# A nanobody against a Flavobacterium branchiophilum phage envelope protein

A tryptophan on one of the target's strands marks this site, lying among other aromatic side chains beneath the nanobody's CDR3 loop. The target is a phage envelope protein from Flavobacterium branchiophilum, possibly a single domain of it. All structures and binding outcomes here are computed, not measured.

Target sequence: MFTLNQIIVAHQEVKSAADFPFLMQNLFNIGVKSFETFVANGQTIYTGVAGFQLKTAPLYEALLVNQTTDSQLFMSKLKDHQQQKTDFPTFCSDCAKTGIAKWEVCLEQWTCTYFDSQGHNVLIENIPN

Starting nanobody: QVQLQESGGGLVQAGGSLRLSCAASGRTLSDYVVGWFRQAPGTEREFVAAIEASSGSTYYADSVKGRFTISIDKAKNTVYLQMNSLKPEDTAVYYCAALSLNSAMSPKNYWGQGTQVTVSS

Predicted starting complex, target first:
Amino acid sequence: MFTLNQIIVAHQEVKSAADFPFLMQNLFNIGVKSFETFVANGQTIYTGVAGFQLKTAPLYEALLVNQTTDSQLFMSKLKDHQQQKTDFPTFCSDCAKTGIAKWEVCLEQWTCTYFDSQGHNVLIENIPN
Amino acid sequence: QVQLQESGGGLVQAGGSLRLSCAASGRTLSDYVVGWFRQAPGTEREFVAAIEASSGSTYYADSVKGRFTISIDKAKNTVYLQMNSLKPEDTAVYYCAALSLNSAMSPKNYWGQGTQVTVSS
Repeated sequence: MFTLNQIIVAHQEVKSAADFPFLMQNLFNIGVKSFETFVANGQTIYTGVAGFQLKTAPLYEALLVNQTTDSQLFMSKLKDHQQQKTDFPTFCSDCAKTGIAKWEVCLEQWTCTYFDSQGHNVLIENIPN
Repeated sequence: QVQLQESGGGLVQAGGSLRLSCAASGRTLSDYVVGWFRQAPGTEREFVAAIEASSGSTYYADSVKGRFTISIDKAKNTVYLQMNSLKPEDTAVYYCAALSLNSAMSPKNYWGQGTQVTVSS
């Protein structure tokens, strides 16, 4: 299937959030259907056809994800992150504190969905195309 | 922000060795995949090698496997590319990059300015 080399190559031309649709197309072309990032350890899982998966290494020791969700505070922290006011570890800490356990980018639907610790959708964003 | 500075390029004869360094400042490399890419005049930039900073896992282009070794010194926040058995076709500008593979619709990659490697026959 796809390899981490191919994922790395797909990322090399990205300069800003405006390139995200281009990145999504490149990942789709190598066979990625979705990817999920887990707040508890920063691991990303890329999923392809027939259940094929490729996992990055965990980035840090476990964060405790709050079982209570504060969706309005989360949306504020997400906006800050998308404006590059916070780095990835800070955003993951914000997610944990506001009750977000993971997000999933679906390359077939062109969405990014944020889930609480019970698996409920907290926010669905459409990826511009 | 991550700032990357490459060093260690130069002129070397075929069969020789060079060691490239990529020193990072501003933030640790711990949440990045750090890679080396190269570009010769009139060609597209090509992948050379990468390392996941958190795990130490390494990845190589087929053209350099067995000759190049990527490594990281986390305490110095520096990635190295040891290049052995150099060939004229390795001549290129070598770029270091810190790539975020896990961003939620906000990918941010950082690039160095490049260092020239010239391998004479």

Numbering is sequential along each chain, not by an antibody scheme. Substitutions are always in the binder, and each mutant is built on and compared with the current lead, initially the starting design.

At the outset, the binder's framework lies along the target helix running from Leu4 to Gln12. CDR1 meets the target's Asp87 and Pro89, CDR2 meets its Leu4, Pro58 and Leu59, and CDR3 reaches across its His11, Phe20, Phe88 and Trp103.

## The middle of CDR3

Together, N102P, A104P and M105R strongly disfavor predicted binding. Pro102 keeps the asparagine's contact with the target's Phe88 and adds Thr37, Leu59 and a backbone hydrogen bond to Trp103. Pro104 sits against the target's Phe91 and Trp103 as alanine does, and Arg105 forms a salt bridge with its Glu125. The binder's Val33 loses the target's Ile8. The prolines may constrain the loop unfavorably, but no single substitution can be blamed.

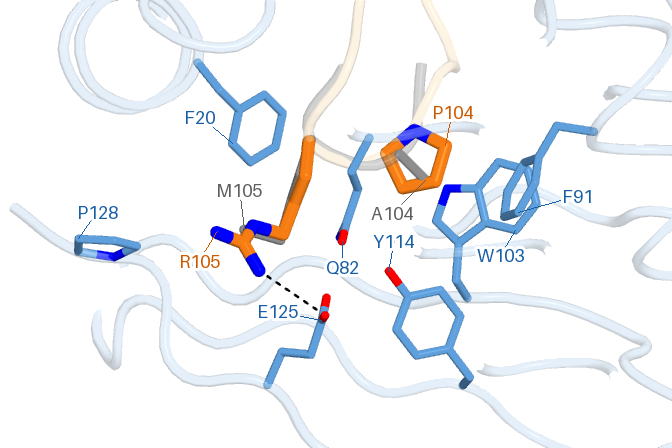
M105R and A104P near the target's Phe20, Trp103 and Glu125, with old side chains in gray, new ones in orange and target residues in blue. Only one of the repeated predictions is pictured each time, with dashes for its possible hydrogen bonds; the text counts only contacts that most of the models share.

The V33M, N102I and A104I mutant is predicted to engage the target far less strongly than the current lead. The original residues touch the target's Ile8, Phe88, and Phe91 with Trp103, respectively, but the mutant cannot be placed reliably enough to read its contacts. Crowding is plausible, since the substitutions add hydrophobic bulk at positions already in contact.

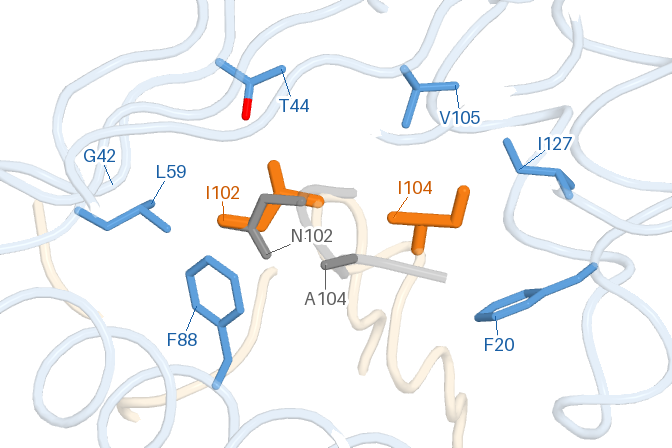
N102I and A104I with the target's Phe20, Thr44, Leu59 and Phe88.

When S100N, N102P and A104G are introduced, predicted binding declines sharply. The original Ser100 only grazes the target's His11, while glycine at 104 removes the methyl group that meets its Phe91 and Trp103. The modelled complex is again too uncertain to show which change matters.

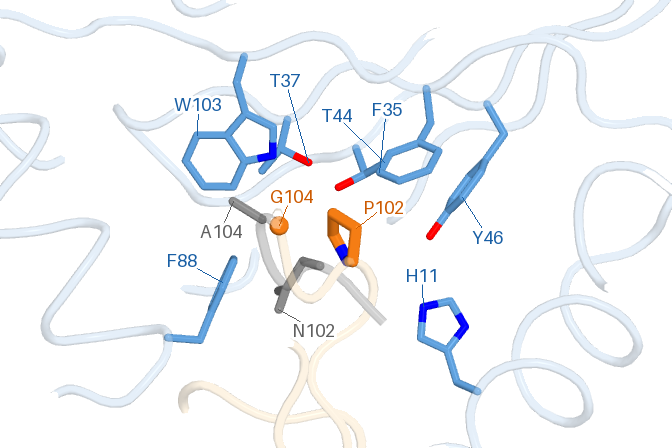
N102P and A104G with the target's His11, Tyr46, Phe88 and Trp103.

## CDR2 and the flanks of CDR3

I read E52H, in CDR2, as a loss for predicted binding. Glutamate rests against the target's Leu4, whereas histidine lies against its Ala57 and Leu59. The binder's Asn102 gains the target's Thr44, and its Arg45 loses a hydrogen bond to Gln12. The ring may be a poor replacement for a long, flexible side chain that reaches the helix.

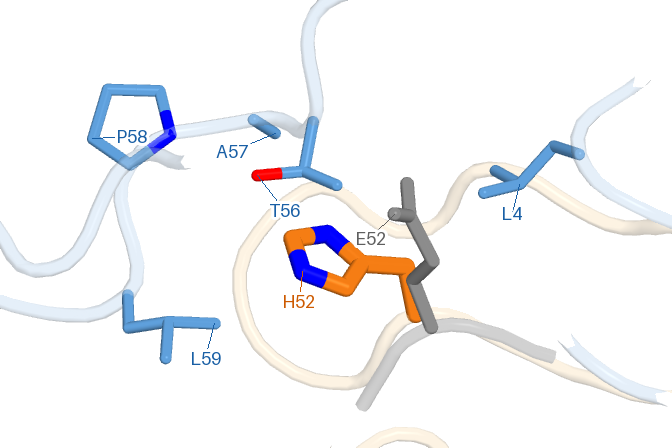
E52H among the target's Leu4, Ala57, Pro58 and Leu59.

For L101S, the calculation gives much weaker binding. Leucine leans on the target's His11 and makes a backbone hydrogen bond to its Tyr46. Serine keeps only a backbone hydrogen bond, now to His11, and the binder's Val33 loses the target's Ile8. The leucine probably supplies nonpolar surface that seats CDR3 against the helix.

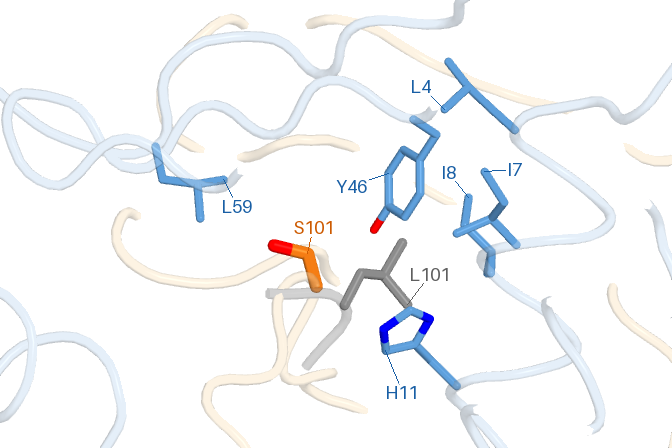
L101S beside the target's Ile7, Ile8, His11 and Tyr46.

E52D strongly disfavors binding in the prediction. Aspartate keeps the charge of the glutamate that touches the target's Leu4 but is one methylene shorter, and no dependable binding mode emerges. Taken with the histidine mutant, this suggests that reach matters at position 52 and that charge alone is insufficient.

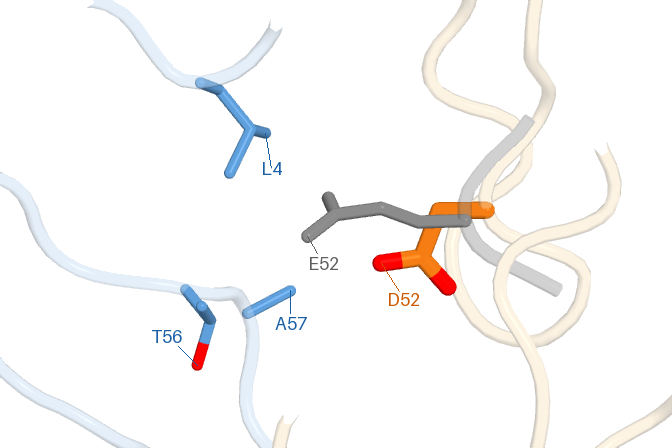
E52D near the target's Leu4, Thr56 and Ala57.

The K108Y mutant is expected to bind far less strongly than the current lead. Lysine only brushes the target's Gln84, while tyrosine lies against it and hydrogen-bonds to its backbone. The binder's Ala50 and Asn109 gain contacts with the target's Ile8 and Val14, respectively, though its Arg45 loses the bond to Gln12. These contacts do not explain so large a drop.

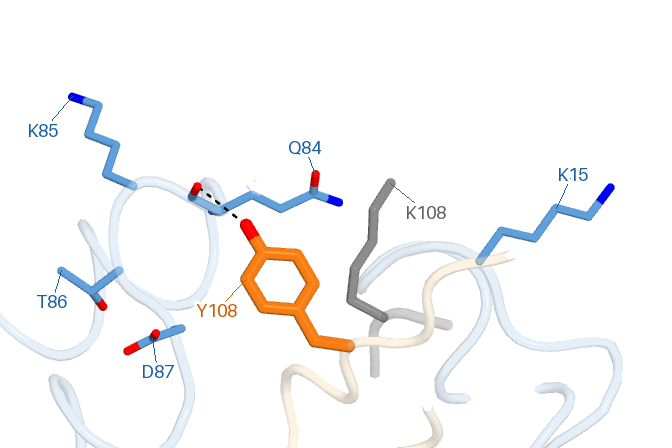
K108Y beside the target's Lys15, Gln84 and Asp87.

With N102P alone, predicted binding declines. Proline gives up the target's Phe88 and only skims its His11 and Tyr46. The binder's Leu101 also loses its backbone bond to Tyr46, and Met105 loses the target's Glu125. Proline restricts the backbone and has no amide hydrogen, which may explain a disturbance spreading along the loop.

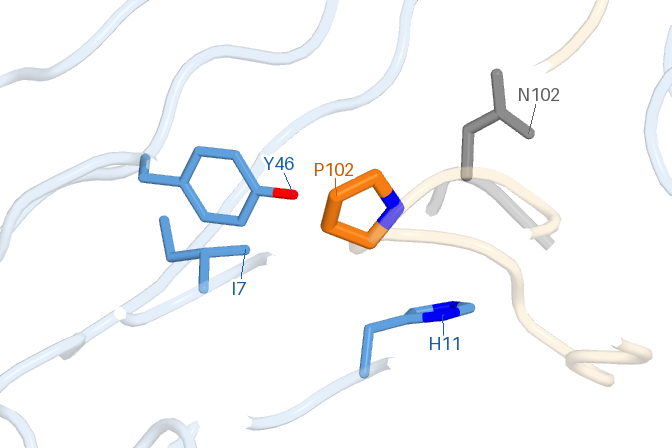
N102P near the target's Ile7, His11 and Tyr46, with the old binder laid onto the new pose.

N102Y amounts to a large predicted loss. Tyrosine retains the asparagine's contact with the target's Phe88 and extends to its Thr56 and Leu59. Touching more of the target does not help here, perhaps because the loop cannot accommodate a large ring without strain.

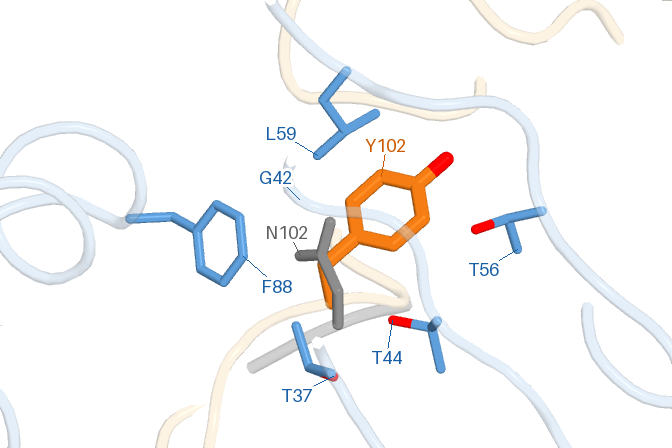
N102Y among the target's Thr37, Thr56, Leu59 and Phe88.

## CDR3 and the neighboring loops

Tighter binding is computed for S100Q, which becomes the current lead. Serine grazes the target's His11, and glutamine reaches lightly to its Phe88 as well. Farther along CDR3, Pro107 gains a backbone-to-backbone hydrogen bond with the target's Ala17 and Asn109 settles against its Val14, although the binder's Arg45 loses its bond to Gln12. Since glutamine itself touches so little, it may act by improving how the loop sits.

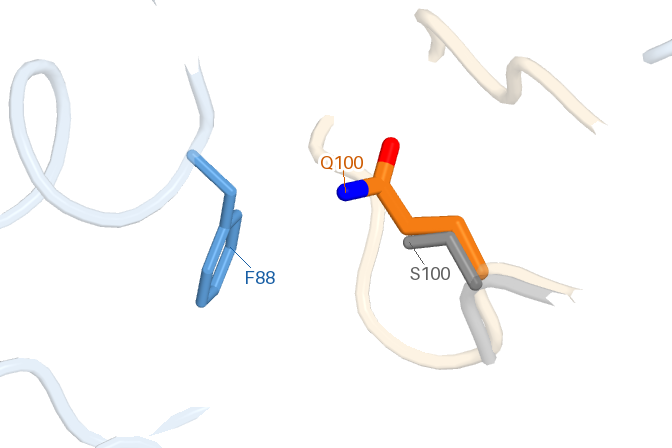
S100Q beside the target's Phe88.

The combination of S54A, L101Y and N102R weighs heavily against predicted binding, and the S100Q design stays in place. Ala54 lacks the hydroxyl that bonds to the backbone of the target's Pro58. Tyr101 keeps the target's His11 and gains Thr56, but gives up Ile7 and the backbone bond to Tyr46. Arg102 hydrogen-bonds to the target's Thr56 and the backbones of Gly42 and Ala57, while the binder's Glu52 loses its own bond to Ala57 and Pro107 its bond to Ala17. The larger residues may displace useful contacts, though their effects cannot be separated from that of S54A.

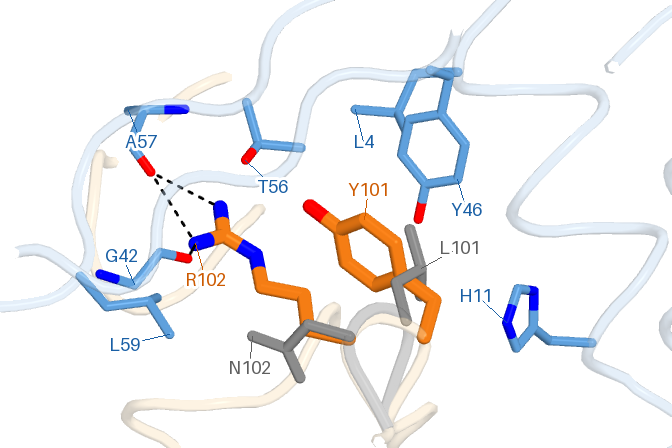
N102R and L101Y with the target's His11, Gly42, Tyr46, Thr56 and Ala57.

The D31Y, M105R and S106A mutant is predicted to engage the target more strongly than the current lead, and replaces it. In CDR1, Tyr31 meets the target's Phe88 and Pro89 as aspartate does, but with an aromatic ring. Arg105 preserves methionine's contacts with the target's Phe20, Cys112, Glu125 and Ile127 and adds a salt bridge to Glu125, as suits a long chain with a charged tip. Ala106 rests on the target's His81, where serine only brushes Ala17 and Gln82. The binder's Arg45 also regains its bond to Gln12 and a salt bridge with Glu13. Credit belongs to the set, especially as M105R also appears in the unfavorable first mutant.

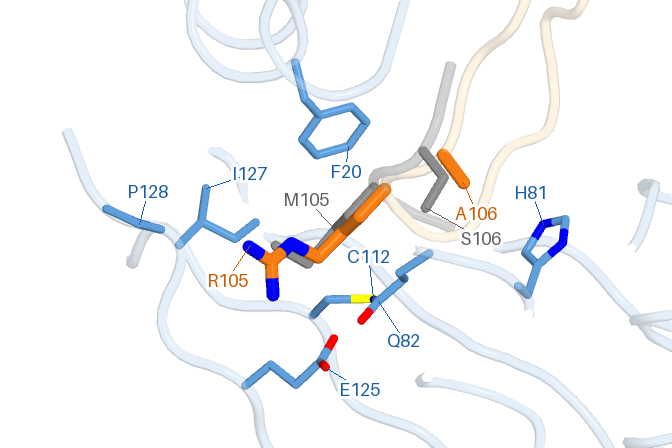
M105R and S106A with the target's Phe20, His81, Glu125 and Ile127.

When L99I is introduced at the base of CDR3, predicted binding holds steady, and the substitution is not kept. Leucine lightly touches the target's Ile8 and His11, while isoleucine sits more firmly on His11. Gains elsewhere, such as the binder's Glu52 meeting the target's Leu4, seem to be offset by losses, such as its Tyr31 leaving Phe88.

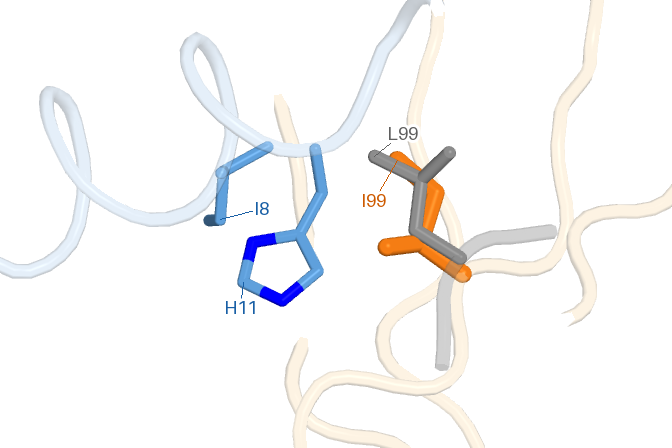
L99I beside the target's Ile8 and His11.

## Contacts with the target's loops and strands

To my eye, R27I, P107Y and N109S together are a loss for modelled binding. Ile27 makes no lasting contact, forfeiting arginine's salt bridge with the target's Asp87. Tyr107 spreads over the target's His11 and Val14 through Ser16 and bonds to the backbones of His11 and Ala17, but leaves the Phe20 contact that proline makes. Ser109 keeps asparagine's bond to the target's Val14 backbone and trades the one to His11 for a backbone bond with Lys15. The lost salt bridge and aromatic contact are plausible costs, but neither is isolated.

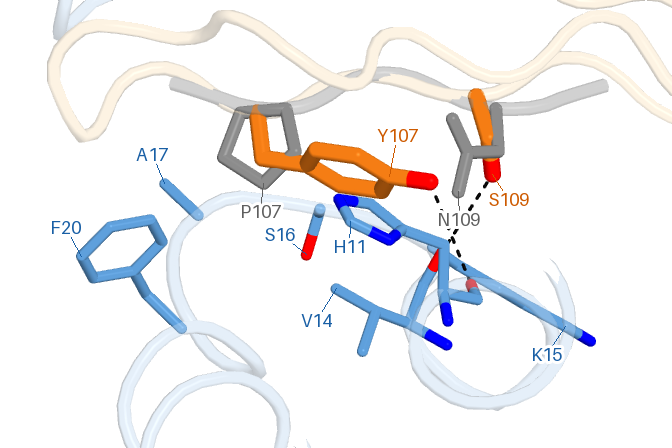
P107Y and N109S along the target's His11, Val14, Lys15, Ala17 and Phe20.

Weaker binding is computed for S55T in CDR2. Threonine presses on the target's Ala57, which serine only skims. Across the interface, the binder's Arg45 loses its interactions with the target's Gln12 and Glu13, and its Phe47 loses Asn5. The extra methyl may tilt the framework away from the helix.

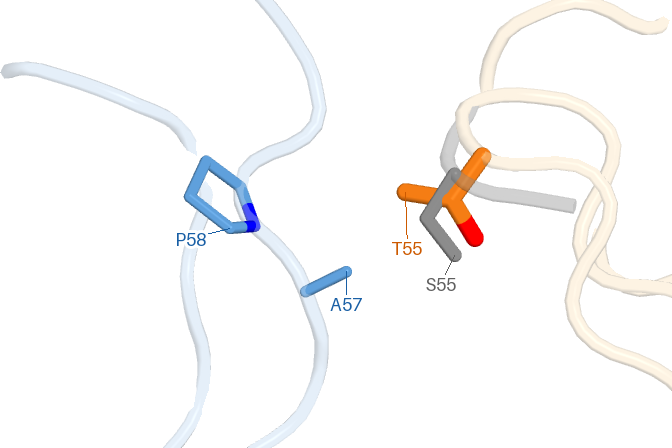
S55T beside the target's Ala57 and Pro58.

Q100L has a neutral influence on predicted binding, so glutamine stays. In this background both side chains lie against the target's Phe88, and the binder's Leu101 loses the target's Ile7 in the mutant. Reaching the ring appears to matter more than having an amide at position 100.

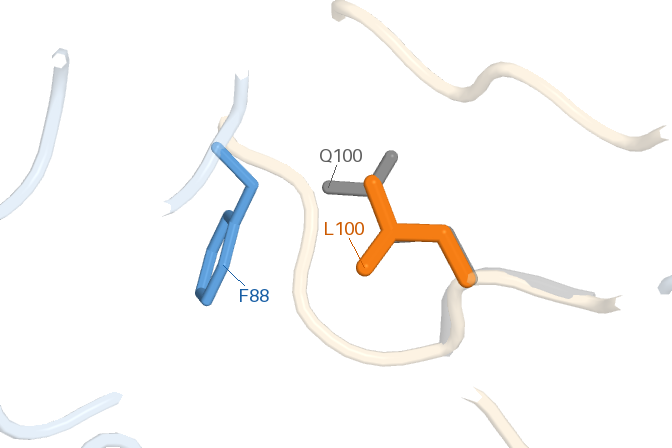
Q100L beside the target's Phe88.

The N102G mutant is predicted to bind more strongly than the current lead and is carried forward. Asparagine touches the target's Phe88 and bonds to its Gly42 backbone. Glycine gives up both, and its own backbone hydrogen-bonds to the target's Thr37 and Trp103. The binder's Arg27 gains the target's Pro89 and a bond to Thr90, and its Gln1 reaches Asp87, while Tyr31 loses Phe88 and Arg45 loses a bond to Gln12. A flexible residue without a side chain probably lets the loop approach the strands comfortably, consistent with the poor results for proline and the larger residues.

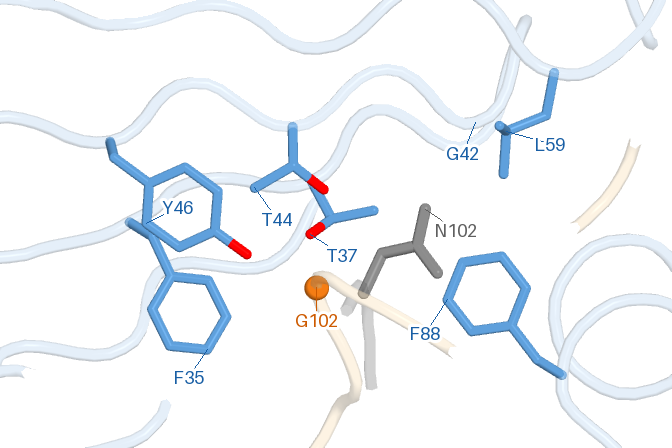
N102G among the target's Thr37, Gly42, Tyr46 and Phe88.

## The whole interface

The best design carries D31Y, S100Q, N102G, M105R and S106A. Its predicted binding is far better than that of the starting nanobody, and its interface is modelled with confidence.

Final nanobody: QVQLQESGGGLVQAGGSLRLSCAASGRTLSYYVVGWFRQAPGTEREFVAAIEASSGSTYYADSVKGRFTISIDKAKNTVYLQMNSLKPEDTAVYYCAALQLGSARAPKNYWGQGTQVTVSS

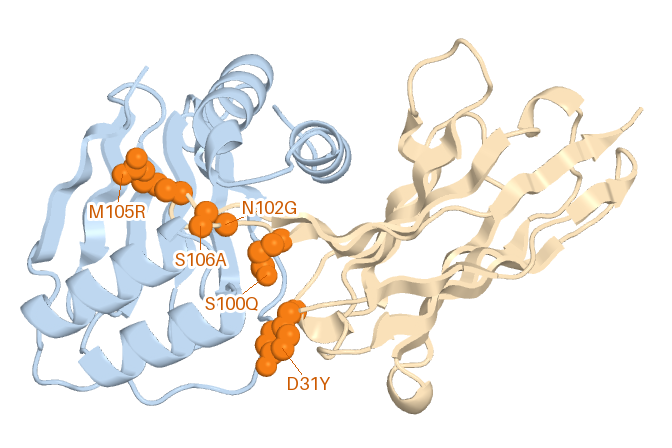
The final complex, with the target in pale blue, the binder in pale orange and side chains that differ from the start as orange spheres.

The predictions favor a closely fitted CDR3, with glutamine or leucine at 100 against the target's Phe88, leucine at 101 against its Ile7 and His11, and glycine at 102 bonding to its Thr37 and Trp103. Alanine remains at 104, against the target's Trp103 and Tyr114, although it is never varied alone. Arg105 pairing with the target's Glu125, Ala106 on its His81 and Tyr31 on its Pro89 are favored as a set.

Around that loop, the favored models retain the binder's Glu52 reaching the target's Leu4, Arg27 paired with Asp87, and Pro107 and Asn109 against the region around Val14. The binder's Phe37, Arg45, Phe47 and Trp111 hold the target's stretch from Ile8 to Glu13.

The predictions argue against proline or bulk at binder position 102, serine at 101, aspartate or histidine at 52, threonine at 55 and tyrosine at 108. Several of these add local contacts and still fare worse, so a substitution here is best judged by how the whole nanobody sits on the target.